Substitutions in a minibinder against a Chlorovirus kinase domain protein

The target is a deoxynucleoside kinase domain-containing protein from Chlorovirus.

Target sequence: MIISVDGLMGSGKTTLLDRLEKRGFKVFREPVGEWKFLNKFYKNPKKYALALQLEILVSFTKYTFTEDIVFTERCPQVSHYVFAKMLSAKGTLTDEEMATYKNFYDKMNLWKPDVHIFLKCPIDVCEQRLKRRSDSYTIDTEYMERLEKYYSIFNKYTNSTPIKFIDASKNEDEVEEDFMNQVKDFVE

Starting binder, the first reference: QDEEDEEEERREGREAMAILMPELMQILMADAAKKGKKGDSKDFMKEFEAFKKIYERAARLLEQ

Here is the predicted structure of the unmutated complex.
Amino acid sequence: MIISVDGLMGSGKTTLLDRLEKRGFKVFREPVGEWKFLNKFYKNPKKYALALQLEILVSFTKYTFTEDIVFTERCPQVSHYVFAKMLSAKGTLTDEEMATYKNFYDKMNLWKPDVHIFLKCPIDVCEQRLKRRSDSYTIDTEYMERLEKYYSIFNKYTNSTPIKFIDASKNEDEVEEDFMNQVKDFVE
Amino acid sequence: QDEEDEEEERREGREAMAILMPELMQILMADAAKKGKKGDSKDFMKEFEAFKKIYERAARLLEQ
């Protein structure tokens, strides 16, 4: 069973995944430190958007699911229908680049979560949490609003995959408790 | 200065192609083989031509 965990930056996703791992669950994190095009993308988005998005998909193809239950940080469908789609709508990915991305996405035989969990957190709370973790505020509010819009569309049309919502504006202990209540039938 | 920037951009595009294209090649080859096994040799050649088109487009886009 694959349970994906998603949410905006600053929604508490990393903290929740850390707590799940401490409980003894298998957690697959996004291997951001292995993505060679991430920093290049931040410096020159139009030049590196396709390379980064394909690199992210390739990294998802390398997951090996041997446990009865695993939690994943995001999923391939979010990479496509939230992140790549948002970049295409902005023109950061050209139509030709998006068509090429979609061709590879369709051919990669990517895994699909059995349940999608979304950490609902207002943008202002996300931004406040991000400021506490950094000496400077680096997140563009317009980017966060756009990302929230595309997540909203995806969360409505997840095509037969159950989606559960957790109020992530609560404190970390309450969020963990609510999360465990939502997944108890699978993990117990 | 402009020539150095263009050469650096081409070098960076070649880097992206060198890192990603082997992985993408394996994905396309596996898909073509899977679809070819379901059909006869004509189906395999059709899937191979589609694979070649996608691979060449990706190589060009990543190199730019």

All structures and outcomes here are computed predictions, and none has been tested by experiment.

1. Were the binder to carry M21L and R57K, how would it fare against the target? Likely better than the reference. On the binder's second helix, R57 lies against target E96 and hydrogen-bonds to T100, whereas lysine only grazes them. Position 21, on the first helix, makes no lasting contact either way. Elsewhere, binder M17 gains target F37 and binder L62 gains target L54. This added hydrophobic packing may explain the improvement, though neither substitution can be credited alone. Both are kept.

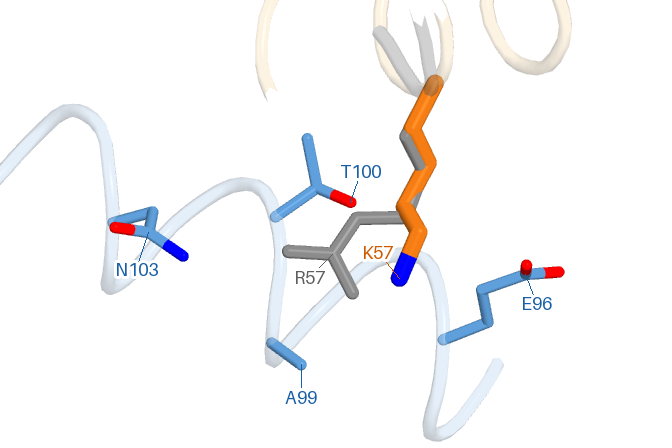
R57K near target E96 and T100, with the old side chain gray, the new one orange and target residues blue. Each close-up shows one of several predicted models, with close polar atoms joined by dashes; the discussion ignores those that don't recur across predictions.

2. Say whether M17K with R60A raises predicted binding. It doesn't; it lowers it sharply, and the mutant cannot be placed reliably on the target. Binder M17 covers target F37, and binder R60 forms a salt bridge with target E96. A charge beside an aromatic ring and the removal of an ion pair could each be costly.

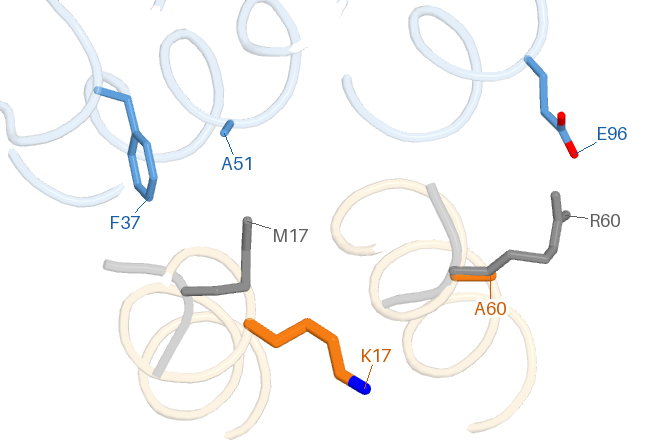
M17K and R60A with target F37, A51 and E96.

3. Is predicted binding lower or higher after L20M and D31F? Much lower, with no trustworthy bound arrangement. Binder L20 sits among target F37, A51 and E55, while binder D31 pairs with target K107. Phenylalanine cannot form that salt bridge, and flexible methionine may fit less snugly than leucine.

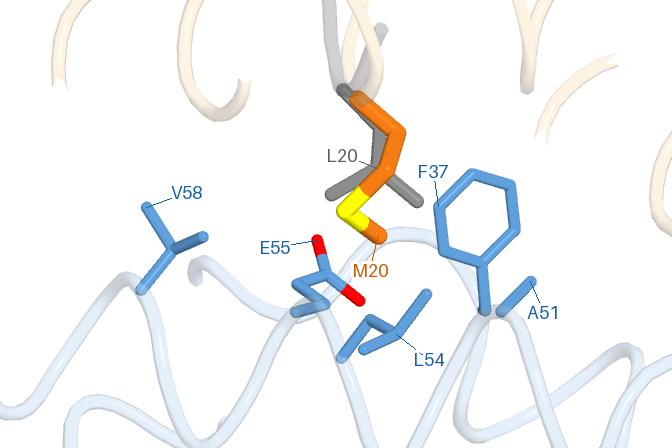
L20M among target F37, A51, L54, E55 and V58.

4. How would a binder carrying G13Y, L20M and D31M fare? Likely far worse than the reference, and its placement is uncertain. Binder G13 only skims target K40, and tyrosine adds considerable bulk there. As in mutant 3, L20 is replaced and the acid facing target K107 is removed, so a shared cause is plausible, but these changes cannot be separated.

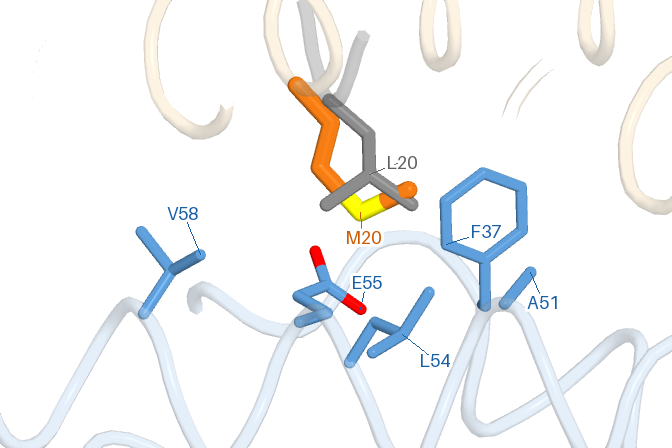
L20M with target F37, A51, L54, E55 and V58.

5. Do A16L, L24Y and A58I together raise predicted binding? They don't; it falls steeply, and no dependable complex emerges. Binder A16 rests against target F37, binder L24 against target L54 and F104, and binder A58 against F104 too. Every substitution enlarges a side chain already touching the target, so crowding is a reasonable guess.

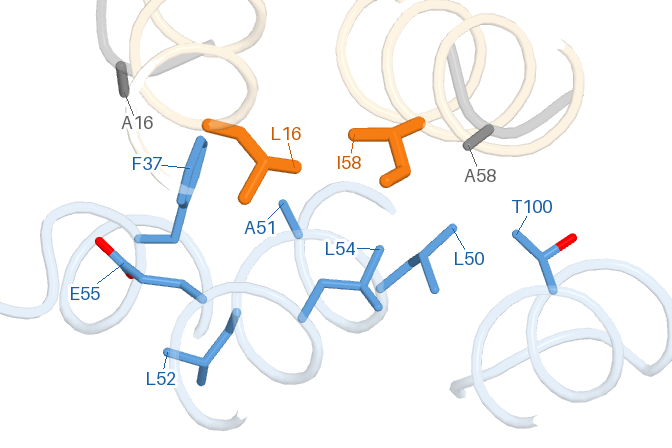
A16L and A58I laid onto the reference pose, near target F37, L50, A51 and L54.

6. Is binding expected to be lower or higher after M17V? Far lower, and the model finds no convincing way to dock the mutant. Valine is hydrophobic, but it is short, branches close to the backbone and suits helices less well. Since lysine also appears here in a much poorer mutant, covering target F37 probably takes both the reach and the nonpolar character of binder M17.

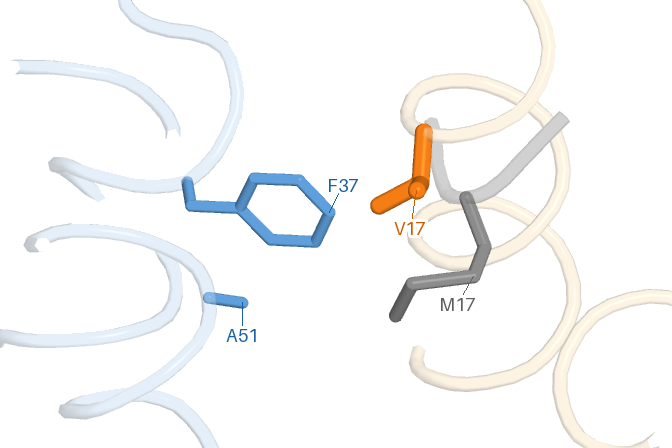
M17V laid onto the reference pose, near target F37 and A51.

7. Were the binder to carry E9A, how would it compare? Likely far worse than the reference, with its position on the target unresolved. Binder E9, early in the first helix, merely brushes target K40 and Y48, so its contacts do not explain so large a drop. Its negative charge may help near target K40 and K47.

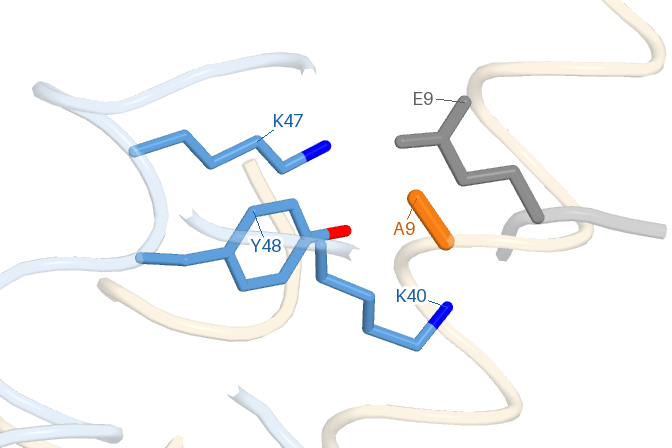
E9A laid onto the reference pose, near target K40, K47 and Y48.

8. Say whether L62H raises predicted binding. It doesn't; it lowers it greatly. Binder L62, near the end of the second helix, nestles against target L50, A51 and L54, while histidine keeps no contact. The binder moves: its I54 and A58 leave target F104, and its R60 loses target E96, although its E47 picks up target K107. Leucine seems to anchor this helix in a nonpolar patch that a polar ring fits poorly.

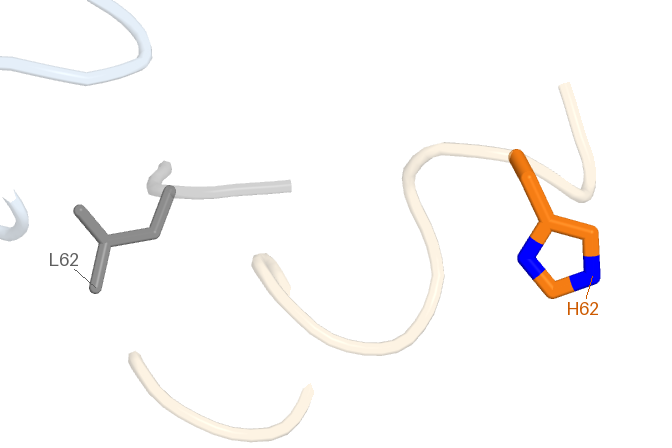
L62H with the old binder laid onto the new pose, and no target residue near enough to draw.

9. Is modelled binding lower or higher after E9Q and E12P? Much lower, and the bound geometry is unreliable. Proline removes binder E12's salt bridge to target K40 and tends to disrupt helices. Glutamine, like alanine before it, removes the charge of binder E9, which only lightly touches target K40 and Y48. Either substitution could be responsible.

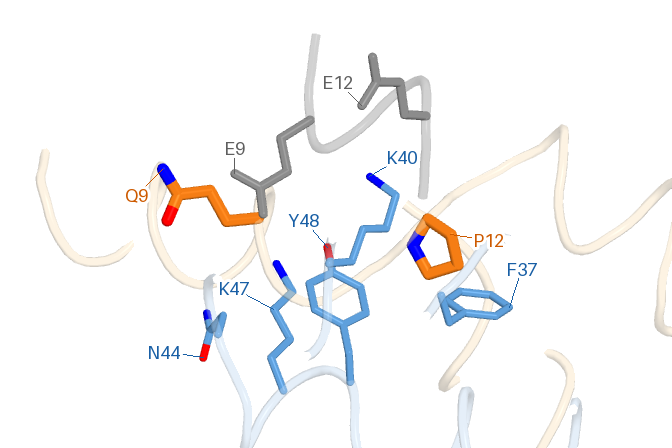
E9Q and E12P laid onto the reference pose, near target K40, K47 and Y48.

10. How would the binder fare with I54T? Likely better than the reference. Binder I54, on the second helix, leans on target F104, whereas threonine hydrogen-bonds to the neighboring N103. A small side chain with both a hydroxyl and a methyl group appears to suit this border between polar and aromatic surface. The mutant becomes the reference.

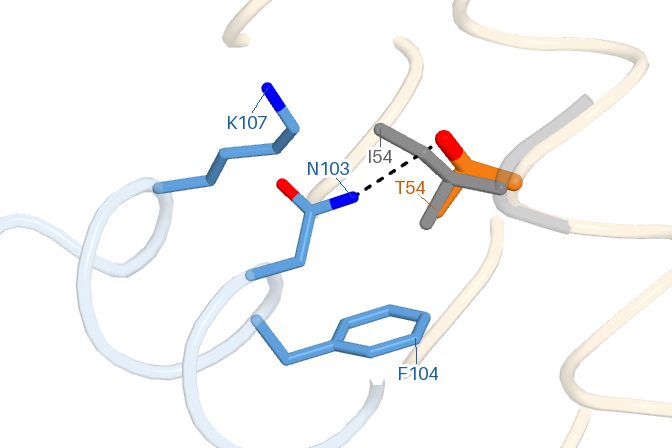
I54T beside target N103, F104 and K107.

11. Say whether G13D, E23Q and A50D together raise predicted binding. They do. Where glycine hardly reached the target, binder D13 forms a salt bridge with target K40 and both hydrogen-bonds to and lies against Y48. Binder D50 pairs with target K107, where alanine had no lasting contact. Binder Q23 still touches target V58 but gives up the salt bridge to K62. Binder E9 trades a backbone hydrogen bond to target K40 for a salt bridge with K47, and binder I27 leaves target K107. The new acids facing lysines plausibly outweigh the losses, though none is tested alone. All three substitutions carry forward.

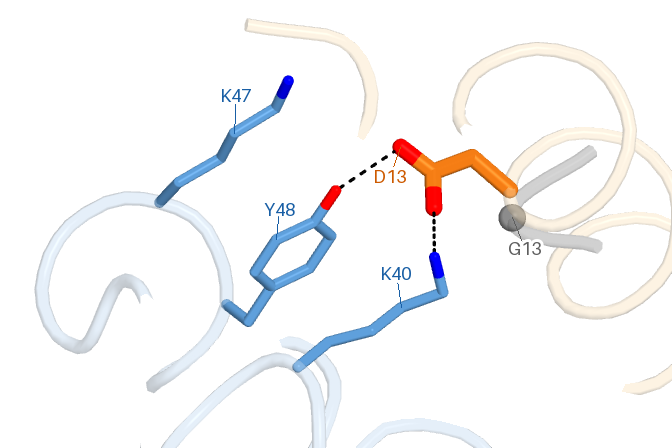
G13D beside target K40, K47 and Y48.

12. Is predicted binding lower or higher after L28M? Lower. Either side chain at binder position 28 touches target F104 and K107, but nearby contacts rearrange. Binder D50 loses target K107 and binder T54 loses target N103, while binder E47 and Q23 gain target K107 and K62, respectively. Leucine's branched shape may better support the polar contacts around it.

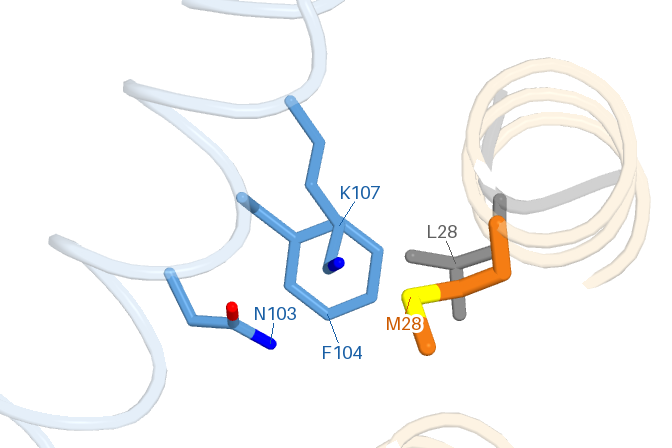
L28M beside target N103, F104 and K107.

13. Were the binder to carry L24A, how would it fare? Likely far worse than the reference. Binder L24 spans target L54 and F104, but alanine reaches only F104. Binder L20 gains target L54 and V58, and binder I27 gains target T61, yet binder I19 leaves target K36 and both binder D31 and D50 lose their salt bridges to target K107. The smaller side chain probably leaves a gap that the interface closes at a cost.

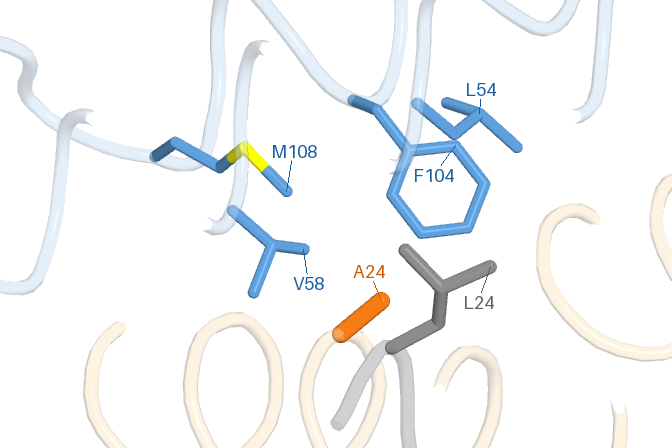
L24A among target L54, V58, F104 and M108.

14. Do M17H and L24V raise predicted binding? They don't; they lower it substantially. Binder H17 still meets target F37, but binder V24, like alanine, keeps target F104 and misses L54. The binder settles differently, its D13, L20 and I27 gaining target K47, L54 and F104, respectively. Meanwhile binder D50 loses target K107, and binder T54 loses target N103 and F104. This fits a need for leucine's reach at position 24, though histidine may contribute.

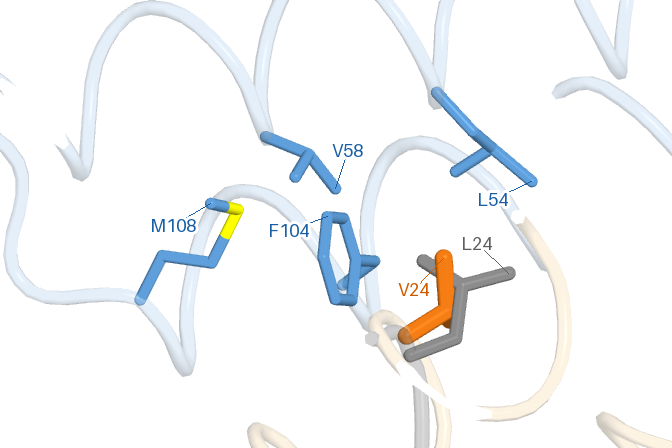
L24V among target L54, V58, F104 and M108.

15. Is binding expected to be lower or higher after E9Q, Y55K and L62F? Far lower. Binder Q9 loses the salt bridge to target K47 and just grazes K40 and Y48. Binder F62, like histidine earlier, fails to hold target L50, A51 and L54, suggesting that rings fit badly there. Binder position 55 has no persistent contact either way. Binder L20, Q23 and I27 gain contacts, but binder D50, T54 and A58 lose target K107, N103 and F104, respectively. Positions 9 and 62 are both plausible causes.

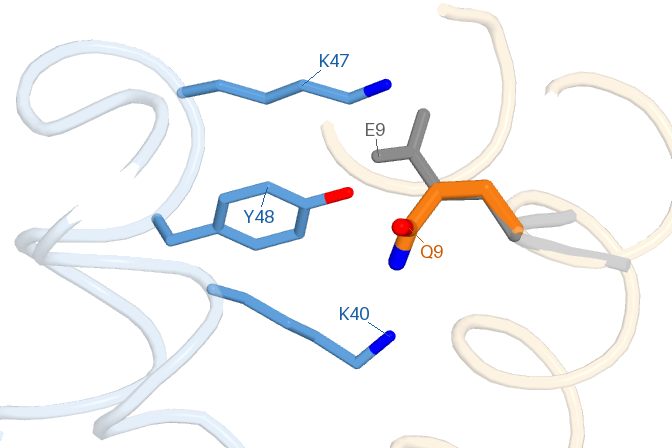
E9Q near target K40, K47 and Y48.

16. How would a binder carrying K35F compare? Likely worse than the reference. Binder K35, late in the first helix, sits near the like charge of target K107, and phenylalanine makes no lasting contact. Removing that repulsion would ordinarily help, so the contacts leave this result unexplained.

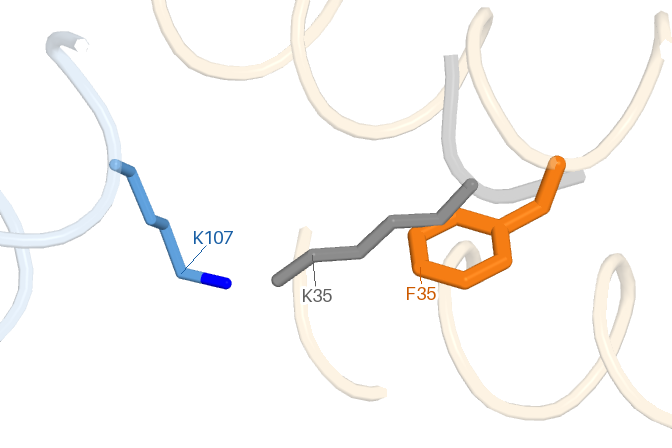
K35F near target K107.

17. Say whether A16M, L24G and A33E together raise predicted binding. They don't; it drops sharply, with no credible docked structure. Methionine adds bulk where binder A16 meets target K36 and F37. Glycine removes the side chain joining binder position 24 to target L54 and F104, and it weakens helices. Binder A33 has no regular target contact. Given L24A, the loss of leucine could be enough, though it is not isolated here.

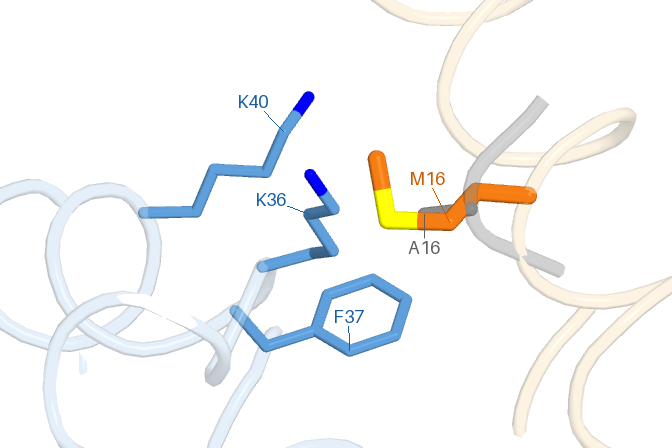
A16M beside target K36, F37 and K40.

The best design is mutant 11, which carries G13D, M21L, E23Q, A50D, I54T and R57K. It is predicted to bind far better than the starting binder, and its interface is modelled with confidence.

Final sequence: QDEEDEEEERREDREAMAILLPQLMQILMADAAKKGKKGDSKDFMKEFEDFKKTYEKAARLLEQ

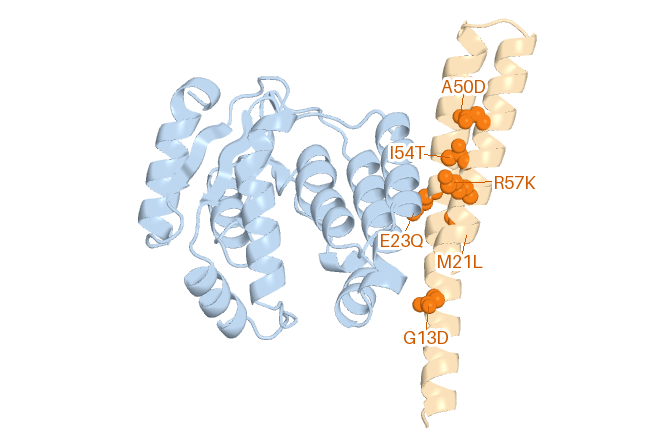
The final complex, with the target pale blue, the binder pale orange and side chains that differ from the start as orange spheres.

The predictions favor a closely fitted hydrophobic center. Binder M17 covers target F37, binder L24 spans target L54 and F104, binder L28 meets target F104 and K107, and binder L62 rests on target L50, A51 and L54. A single substitution at each of these positions is unfavorable, even when the replacement is nonpolar. Binder L20 and the small A16 and A58 also seem worth keeping, although they are changed only in combinations.

Around that center, the predictions favor acids facing the target's lysines: binder E9, E12 and D13 toward target K47 and K40, and binder D31 and D50 toward target K107. Binder R60 complements target E96, and threonine at binder position 54 offers target N103 a hydrogen bond. Among these polar residues, only E9 and T54 have support from single substitutions. The models argue against shortening binder M17 or L24, placing a ring at position 62, removing the charge at position 9 or replacing K35 with phenylalanine, and more tentatively against bulk at positions 16 and 58 or proline or glycine within the first helix.